# Nanobody substitutions against an Activator of Hsp90 ATPase homologue 1/2-like protein

The target was a bacterial Activator of Hsp90 ATPase homologue 1/2-like C-terminal domain-containing protein.

Target sequence: MSPVPDRIEKKVLLRAPLAKVWLAVSDARQFGTWFGVEFDGPFVAGARMKGRIVPTKVDPEVAASQEPYTGKPFDFMIDRIEPQRLFSFRWHPFAVDPNVDYSSEVPTLVTFELEEVEGGTHLTITESGFDKIPLERRAKAFTMNEGGWSAQAKLIEKYVTHGA

Starting nanobody (VHH), numbered sequentially: QVQLVESGGGLVQAGGSLRLSCAASGATSIINQMTWFRQAPGKEREFVAAVIVSDGRITYLPSVKGRFTISRDNAKNTVYLQMSSLKPEDTAVYYCGGFQLNGYYVFVGKRYWGQGTQVTVSS

The two are predicted to dock like this:
């Protein structure tokens, strides 16, 4: 059994105004455009948001890897929405087996924090609570989601710096 | 550290067949999808076929469905693409991809690519 950190943290400087980055992570249509989901409605604090996979519009290689899953349901629980500062949600990391009901596990918390800085917006993405994931899958869930957030940070960057 | 090595490309006449292989090695347990892509000169990389590691489910690009067959040999960690009824439009470099998907299959993780193998279909 190897030690697993309790949380993932990714920091990135986005060369885009605070308000633009805020909408990219807090507006359901914009979030879905880079993430690869079409949500059924706007994000509401405390609500379970449902949608379906629609491959990302910002990276054709990522879109191609998502293509086999087009139309499959997606959902997560919105936690907090603090305008231009913090957006958070809860989900189950590495929940990829369709025959497993992950709902009995304690979800992890994902938080997007924004800070206006010289040259753009500093985005900090964290996912915490891995110490509550069942021990037999904890390390794999951490490793898979750590790689996932590294990739998602690049999609967010492409989205907010792309001319449009 | 996942390594993907493709083989089986070449020159073939229209209507002919080829079988591509992709051998995966290294830390393959983090890969939950094996996928074939292709890229023709001046075009974007295009999805061709995928297999889900856990249950063997298969998806095809509509234009190759019925002509191409993806399969997987779990014991050898090898994925195959049997191509038949080949057309000049199938000419491309074919890449094997090994992908980590998460978050109900949408959350993109690490992507590993092979070096590619050239397929040329002459008329």
């Amino acid at each position: 059994m190897s030690p697993v950190p309790d949380r993932i943290e990714k920091k990135v400087l986005l060369r885009a105004p605070l308000a633009k980055v805020w909408l990219a992570v807090s507006d359901a249509r914009q979030f879905g455009t880079w993430f690869g989901v079409e949500f059924d409605g706007p994000f509401v604090a405390g609500a379970r948001m449902k949608g379906r996979i629609v491959p990302t519009k910002v990276d054709p290689e990522v879109a191609a890897s998502q293509e086999p899953y087009t139309g499959k349901p997606f959902d997560f629980m919105i936690d907090r929405i603090e305008p231009q500062r913090l957006f958070s949600f809860r989900w189950h990391p590495f929940a990829v087996d369709p025959n497993v009901d992950y709902s009995s596990e304690v979800p992890t918390l994902v938080t997007f924090e924004l800070e206006e800085v010289e040259g753009g917006t500093h985005l900090t993405i964290t996912e915490s609570g891995f110490d509550k994931i069942p021990l037999e899958r904890r390390a794999k869930a951490f490793t898979m989601n750590e790689g996932g957030w590294s990739a998602q940070a690049k999609l967010i960057e492409k989205y907010v710096t792309h001319g449009a | 550290q996942v390594q993907l090595v493709e083989s089986g490309g070449g020159l073939v006449q229209a209507g002919g067949s080829l079988r591509l292989s992709c051998a995966a090695s290294g830390a393959t347990s983090i890969i939950n999808q094996m996928t074939w892509f292709r890229q023709a000169p001046g075009k974007e990389r295009e999805f061709v076929a995928a297999v889900i590691v856990s249950d063997g489910r298969i998806t095809y690009l509509p234009s190759v469905k019925g002509r191409f067959t993806i399969s997987r040999d779990n014991a050898k960690n090898t994925v195959y693409l049997q191509m038949s009824s080949l057309k000049p439009e199938d000419t491309a470099v074919y890449y094997c991809g090994g992908f980590q998907l998460n978050g109900y299959y949408v959350f993109v993780g690490k992507r590993y690519w092979g070096q590619g193998t050239q397929v040329t279909v002459s008329s």

All structures and effects on binding described here were computed, and none was measured.

## CDR1 and the first half of CDR3

The first design, Asn32→Tyr in CDR1, was less likely to bind than the starting nanobody, by the model. Neither could be placed reliably on the target, so no contact explained the difference. The starting sequence remained the template, the design on which further substitutions were made.

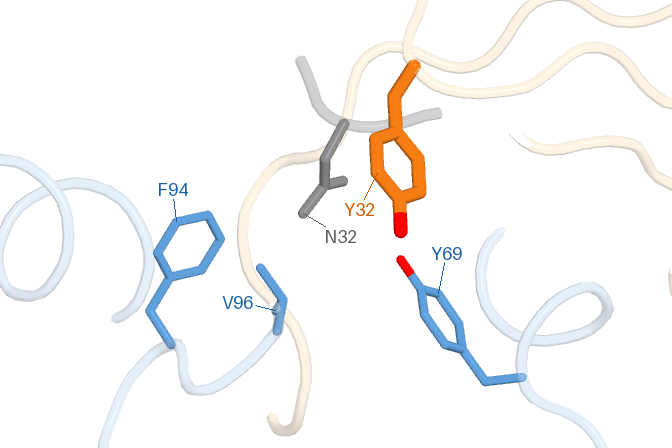
Asn32→Tyr is shown with target Tyr69, Phe94 and Val96, with the old side chain in gray, the new one in orange and target residues in blue. The close-ups each come from a single predicted structure, whose polar contacts are dashed; some don't hold up in repeat predictions, and the text doesn't count them.

Asn102→Thr/Tyr104→Ile, in CDR3, left the predicted likelihood of binding about the same. The binding mode stayed uncertain, and the effects of the two substitutions could not be separated. Neither was kept.

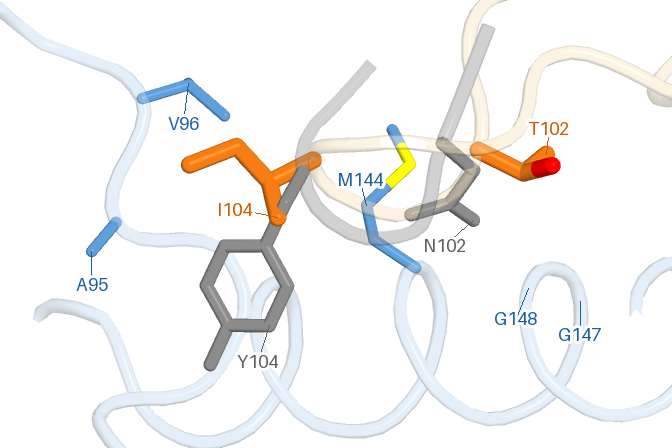
Asn102→Thr/Tyr104→Ile is shown with target Ala95, Val96, Met144, Gly147 and Gly148, the old binder superposed on the new pose.

Asn102→Ser made the nanobody more likely to bind, according to the model. A defined complex emerged, in which binder Ser102 lay against target Phe94 and Met144 and formed a hydrogen bond to target Asn145. A small hydroxyl-bearing side chain may suit this spot between a target loop and helix, although the asparagine had no dependable contacts for comparison. This design became the template.

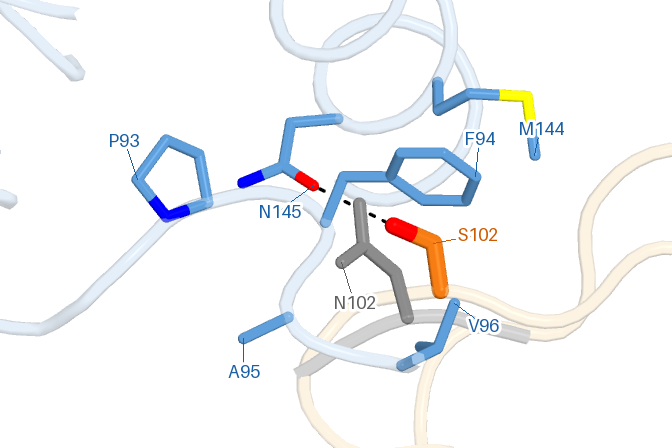
Asn102→Ser is shown with target Pro93 through Val96, Met144 and Asn145.

With Ser102→Lys, the model judged binding less likely. The serine's packing and its hydrogen bond to target Asn145 gave way to an uncertain placement of the whole nanobody. Lysine is long and charged, and probably fitted poorly in the space that serine had occupied. Ser102 was retained.

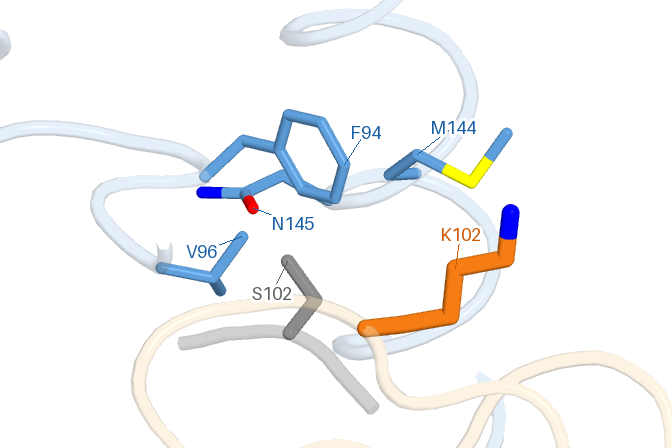
Ser102→Lys is shown with target Phe94, Val96, Met144 and Asn145.

## Around target Tyr69, Pro98 and Met144

Ser54→Arg/Tyr105→Asn lowered the modelled likelihood of binding and was not carried forward. In the template, CDR2 Ser54 touched target Pro98, while CDR3 Tyr105 rested against target Tyr69, Lys72 and Val96 and hydrogen-bonded to the backbone of that valine. The new design had no well-defined position. Losing an aromatic ring that bridged separate target segments was a plausible cause, but the bulky arginine could also have been responsible.

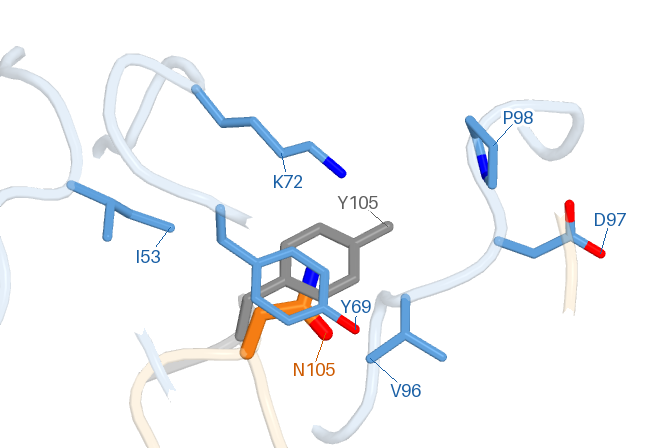
Tyr105→Asn is shown with target Ile53, Tyr69, Lys72, Val96, Asp97 and Pro98.

The Gln100→Phe design was predicted to be less likely to bind, and the template stood. Binder Gln100 had packed against target Met144, whereas the phenylalanine variant could not be positioned with confidence. Aromatic rings often pair well with methionine, so the result suggested that this site preferred the flexibility or polarity of glutamine.

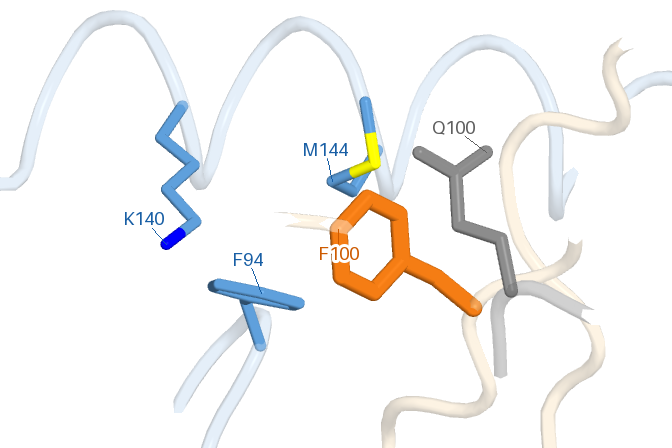
Gln100→Phe is shown with target Phe94, Lys140 and Met144.

Asn32→Tyr, this time on the Ser102 template, made binding far less likely in the model. The backbone of binder Asn32 had hydrogen-bonded to target Tyr69, and after the substitution the complex was no longer well defined. Tyrosine offers the same backbone groups, so its large ring may have disturbed the way CDR1 approached the target. Having fared worse in both backgrounds, it was set aside.

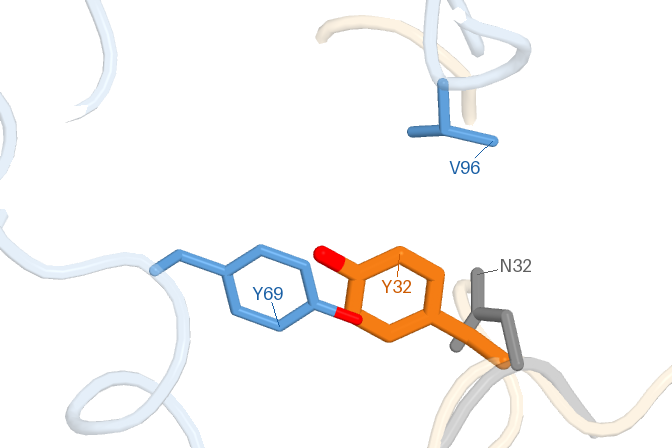
Asn32→Tyr is shown with target Tyr69 and Val96, the variant superposed on the template's pose.

The model rated Ile52→Leu/Asp55→Glu, in CDR2, more likely to bind. Binder Ile52 had packed against target Pro68 and Tyr69, whereas the leucine only grazed target Tyr69 and Val96. Binder Asp55 had made no consistent contact, but glutamate, one methylene longer, reached target Asp97 and Pro98, even though this brought two negative charges close together.

Contacts shifted elsewhere too. Binder Gln33 traded packing with target Pro68 for packing and a hydrogen bond with target Tyr69, and the backbone of binder Ser29 gained a hydrogen bond to target Lys140. Binder Asn32 lost its backbone bond to target Tyr69, and binder Phe47 left target Ala64. The benefit may have come from this wider resettling and could not be assigned to either substitution. Both entered the template.

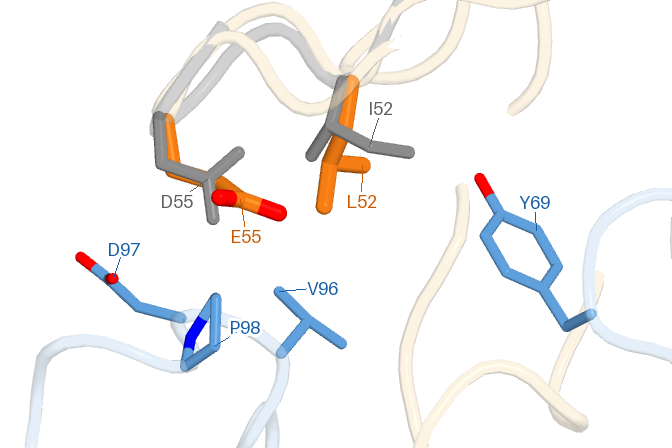
Ile52→Leu/Asp55→Glu is shown with target Tyr69, Val96, Asp97 and Pro98, the old binder superposed on the new pose.

## CDR3 against target Trp91 and the adjacent helix

Phe107→Met gave a design that was far more likely to bind, by the model. Both side chains contacted the same partly aromatic pocket, formed by target Phe35, Trp91, Asn145, Gly148, Trp149 and Gln152. Binder Ser102 moved its hydrogen bond from target Asn145 to the backbone of target Met144, binder Arg111 gained contact with target Glu61, and binder Tyr104 lost a hydrogen bond to the backbone of target His92. The unchanged pocket contacts did not account for so large a gain, but flexible methionine may have filled the site with less strain than a rigid ring. Met107 was carried forward.

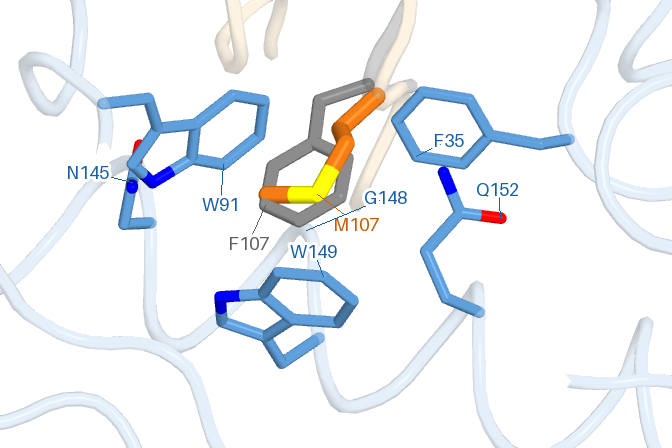
Phe107→Met is shown with target Phe35, Trp91, Asn145, Gly148, Trp149 and Gln152.

After Gly103→Pro, the computed likelihood of binding fell sharply. The glycine had only brushed target Trp91, Phe94 and Asn145, while proline packed against these and target Pro93. Other contacts formed, including one between binder Leu52 and target Tyr69, but binder Gln100 lost its hydrogen bond to the backbone of target Thr143, and binder Glu55 lost its packing with target Asp97. The loop may have needed a backbone shape that glycine allowed and proline resisted, a cost that extra packing could not repay. Gly103 stayed.

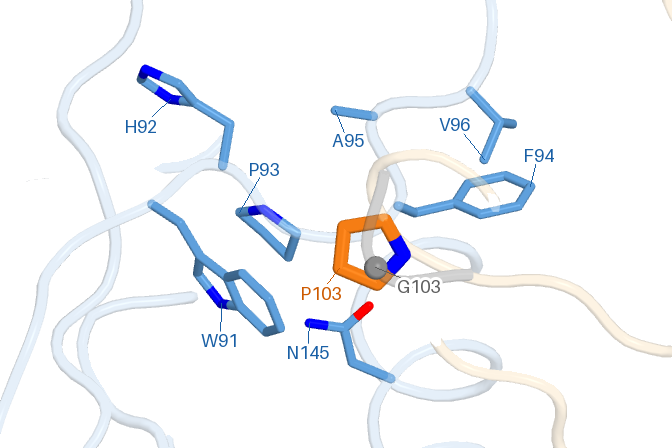
Gly103→Pro is shown with target Trp91 through Val96 and Asn145.

Gly109→Thr was far less likely to bind than the template, in the model's estimate, and was dropped. The glycine had lightly touched target Gly147, Gly148 and Ala151. Threonine packed against target Gly147 and hydrogen-bonded to the backbone of target Met144. Among other gains and losses, CDR1 Ser29 and Asn32 gave up their contacts with target Lys140 and Met144, respectively. The small residues on this helix face permit a close approach, and a branched side chain may have shifted the nanobody against it.

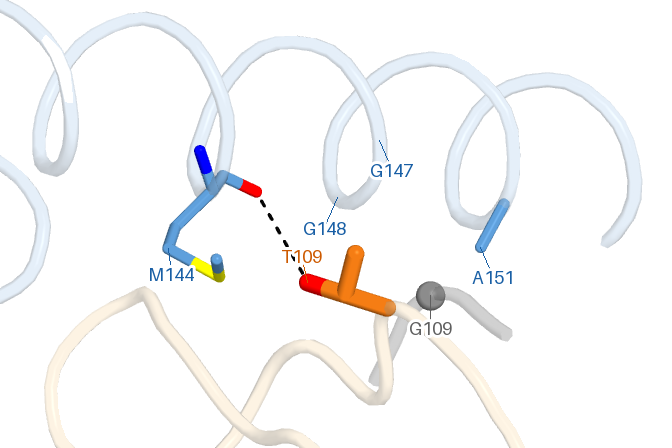
Gly109→Thr is shown with target Met144, Gly147, Gly148 and Ala151.

## Around target Phe74 and Asp97

For Tyr104→Phe, the model found binding far less likely. Both rings lay against target Phe74 and Ala95, and the contact change came elsewhere, as binder Glu55 drew away from target Asp97. The contacts did not explain the size of the loss. Since only a hydroxyl had been removed, a polar tip seemed to matter here, and tyrosine was kept.

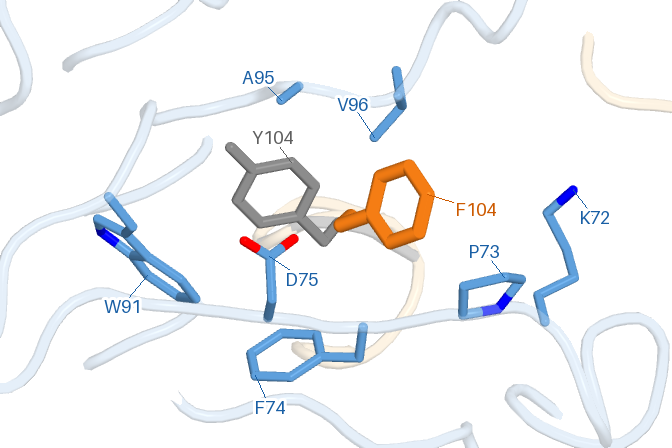
Tyr104→Phe is shown with target Lys72 through Asp75, Trp91, Ala95 and Val96.

The Glu55→Leu design was about as likely to bind as the template, by the model. Leucine kept the packing with target Asp97 and removed the pairing of like charges, but no longer touched target Pro98. These effects may have cancelled, or the repulsion may have been weak from the outset. The template kept Glu55.

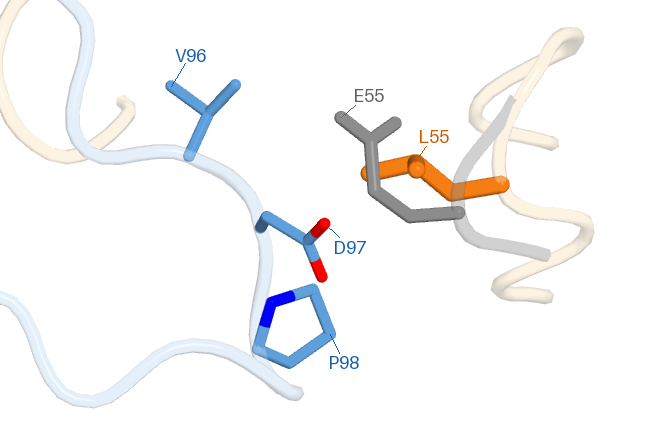
Glu55→Leu is shown with target Val96, Asp97 and Pro98.

Val106→Asn greatly reduced the predicted likelihood of binding and was discarded. The valine had nestled among target Phe35, Gly36, Val37, Ile53 and Phe74, of which asparagine kept only Phe35 and Ile53. The binder backbone still hydrogen-bonded to target Gln66, and binder Gln100 and Gly103 gained hydrogen bonds to the target backbone, while binder Arg111 left target Glu61. The new bonds apparently could not offset placing a polar amide in a hydrophobic patch.

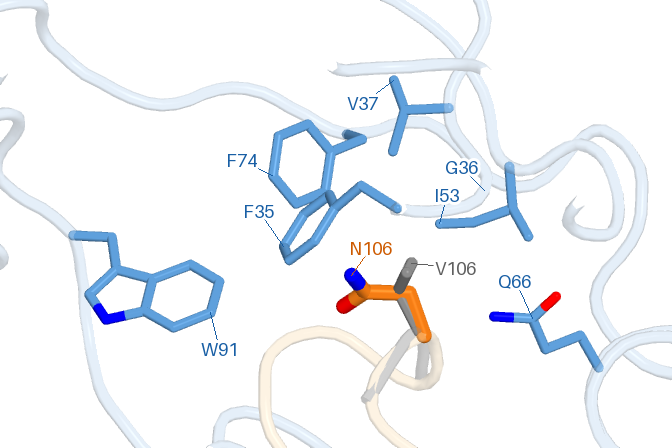
Val106→Asn is shown with target Phe35, Gly36, Val37, Ile53, Gln66, Phe74 and Trp91.

Tyr104→Arg made no clear difference to the modelled likelihood of binding. Arginine preserved the packing against target Phe74 and Ala95, added target Trp91, and formed a salt bridge with target Asp75 as well as a hydrogen bond to its backbone. An aromatic ring thus appeared dispensable. Arginine and tyrosine both offer a packing surface ending in a polar group, which may be why they outperformed phenylalanine. The template was unchanged.

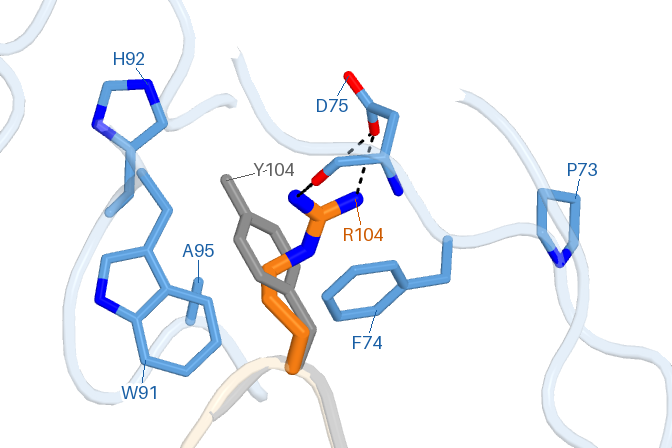
Tyr104→Arg is shown with target Pro73, Phe74, Asp75, Trp91, His92 and Ala95.

## The whole interface

The best design carried Ile52→Leu/Asp55→Glu/Asn102→Ser/Phe107→Met. By the model, it was far more likely to bind than the starting nanobody, and its interface was predicted with confidence.

Final sequence: QVQLVESGGGLVQAGGSLRLSCAASGATSIINQMTWFRQAPGKEREFVAAVLVSEGRITYLPSVKGRFTISRDNAKNTVYLQMSSLKPEDTAVYYCGGFQLSGYYVMVGKRYWGQGTQVTVSS

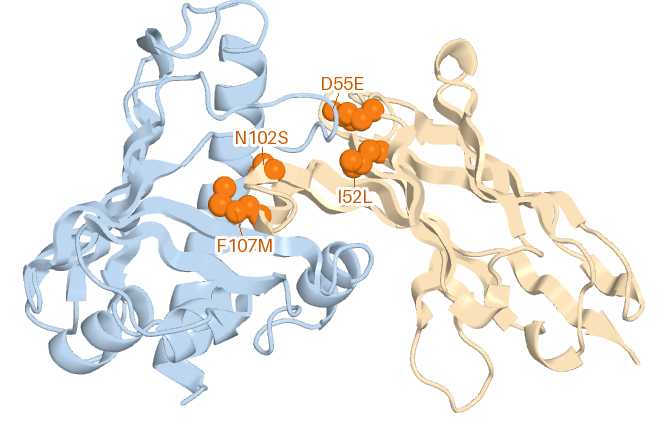
The final complex is shown with the target in pale blue, the binder in pale orange and the side chains that differ from the start as orange spheres.

The predictions favored an interface carried by CDR3, with nonpolar Val106 on the patch around target Ile53 and Phe74, and flexible Met107 among target Phe35, Trp91 and Trp149. On the binder, they also favored a small hydrogen-bonding serine at 102, glycines at 103 and 109, and a large, polar-tipped side chain at 104. Binder Tyr105 bridged target Tyr69 and Val96, although it was never changed alone. Around this core, binder position 55 accepted glutamate or leucine, while untested contacts linked binder Gln33 to target Tyr69 and framework Arg45 and Trp113 to target Glu61.

The binder substitutions that the predictions disfavored were aromatic bulk at 32 or 100, a long charged side chain at 102, proline at 103, a wholly nonpolar ring at 104, a polar amide at 106 and a branched side chain at 109. Overall, they favored side chains matched to the size and polarity of each site over those that merely added contacts.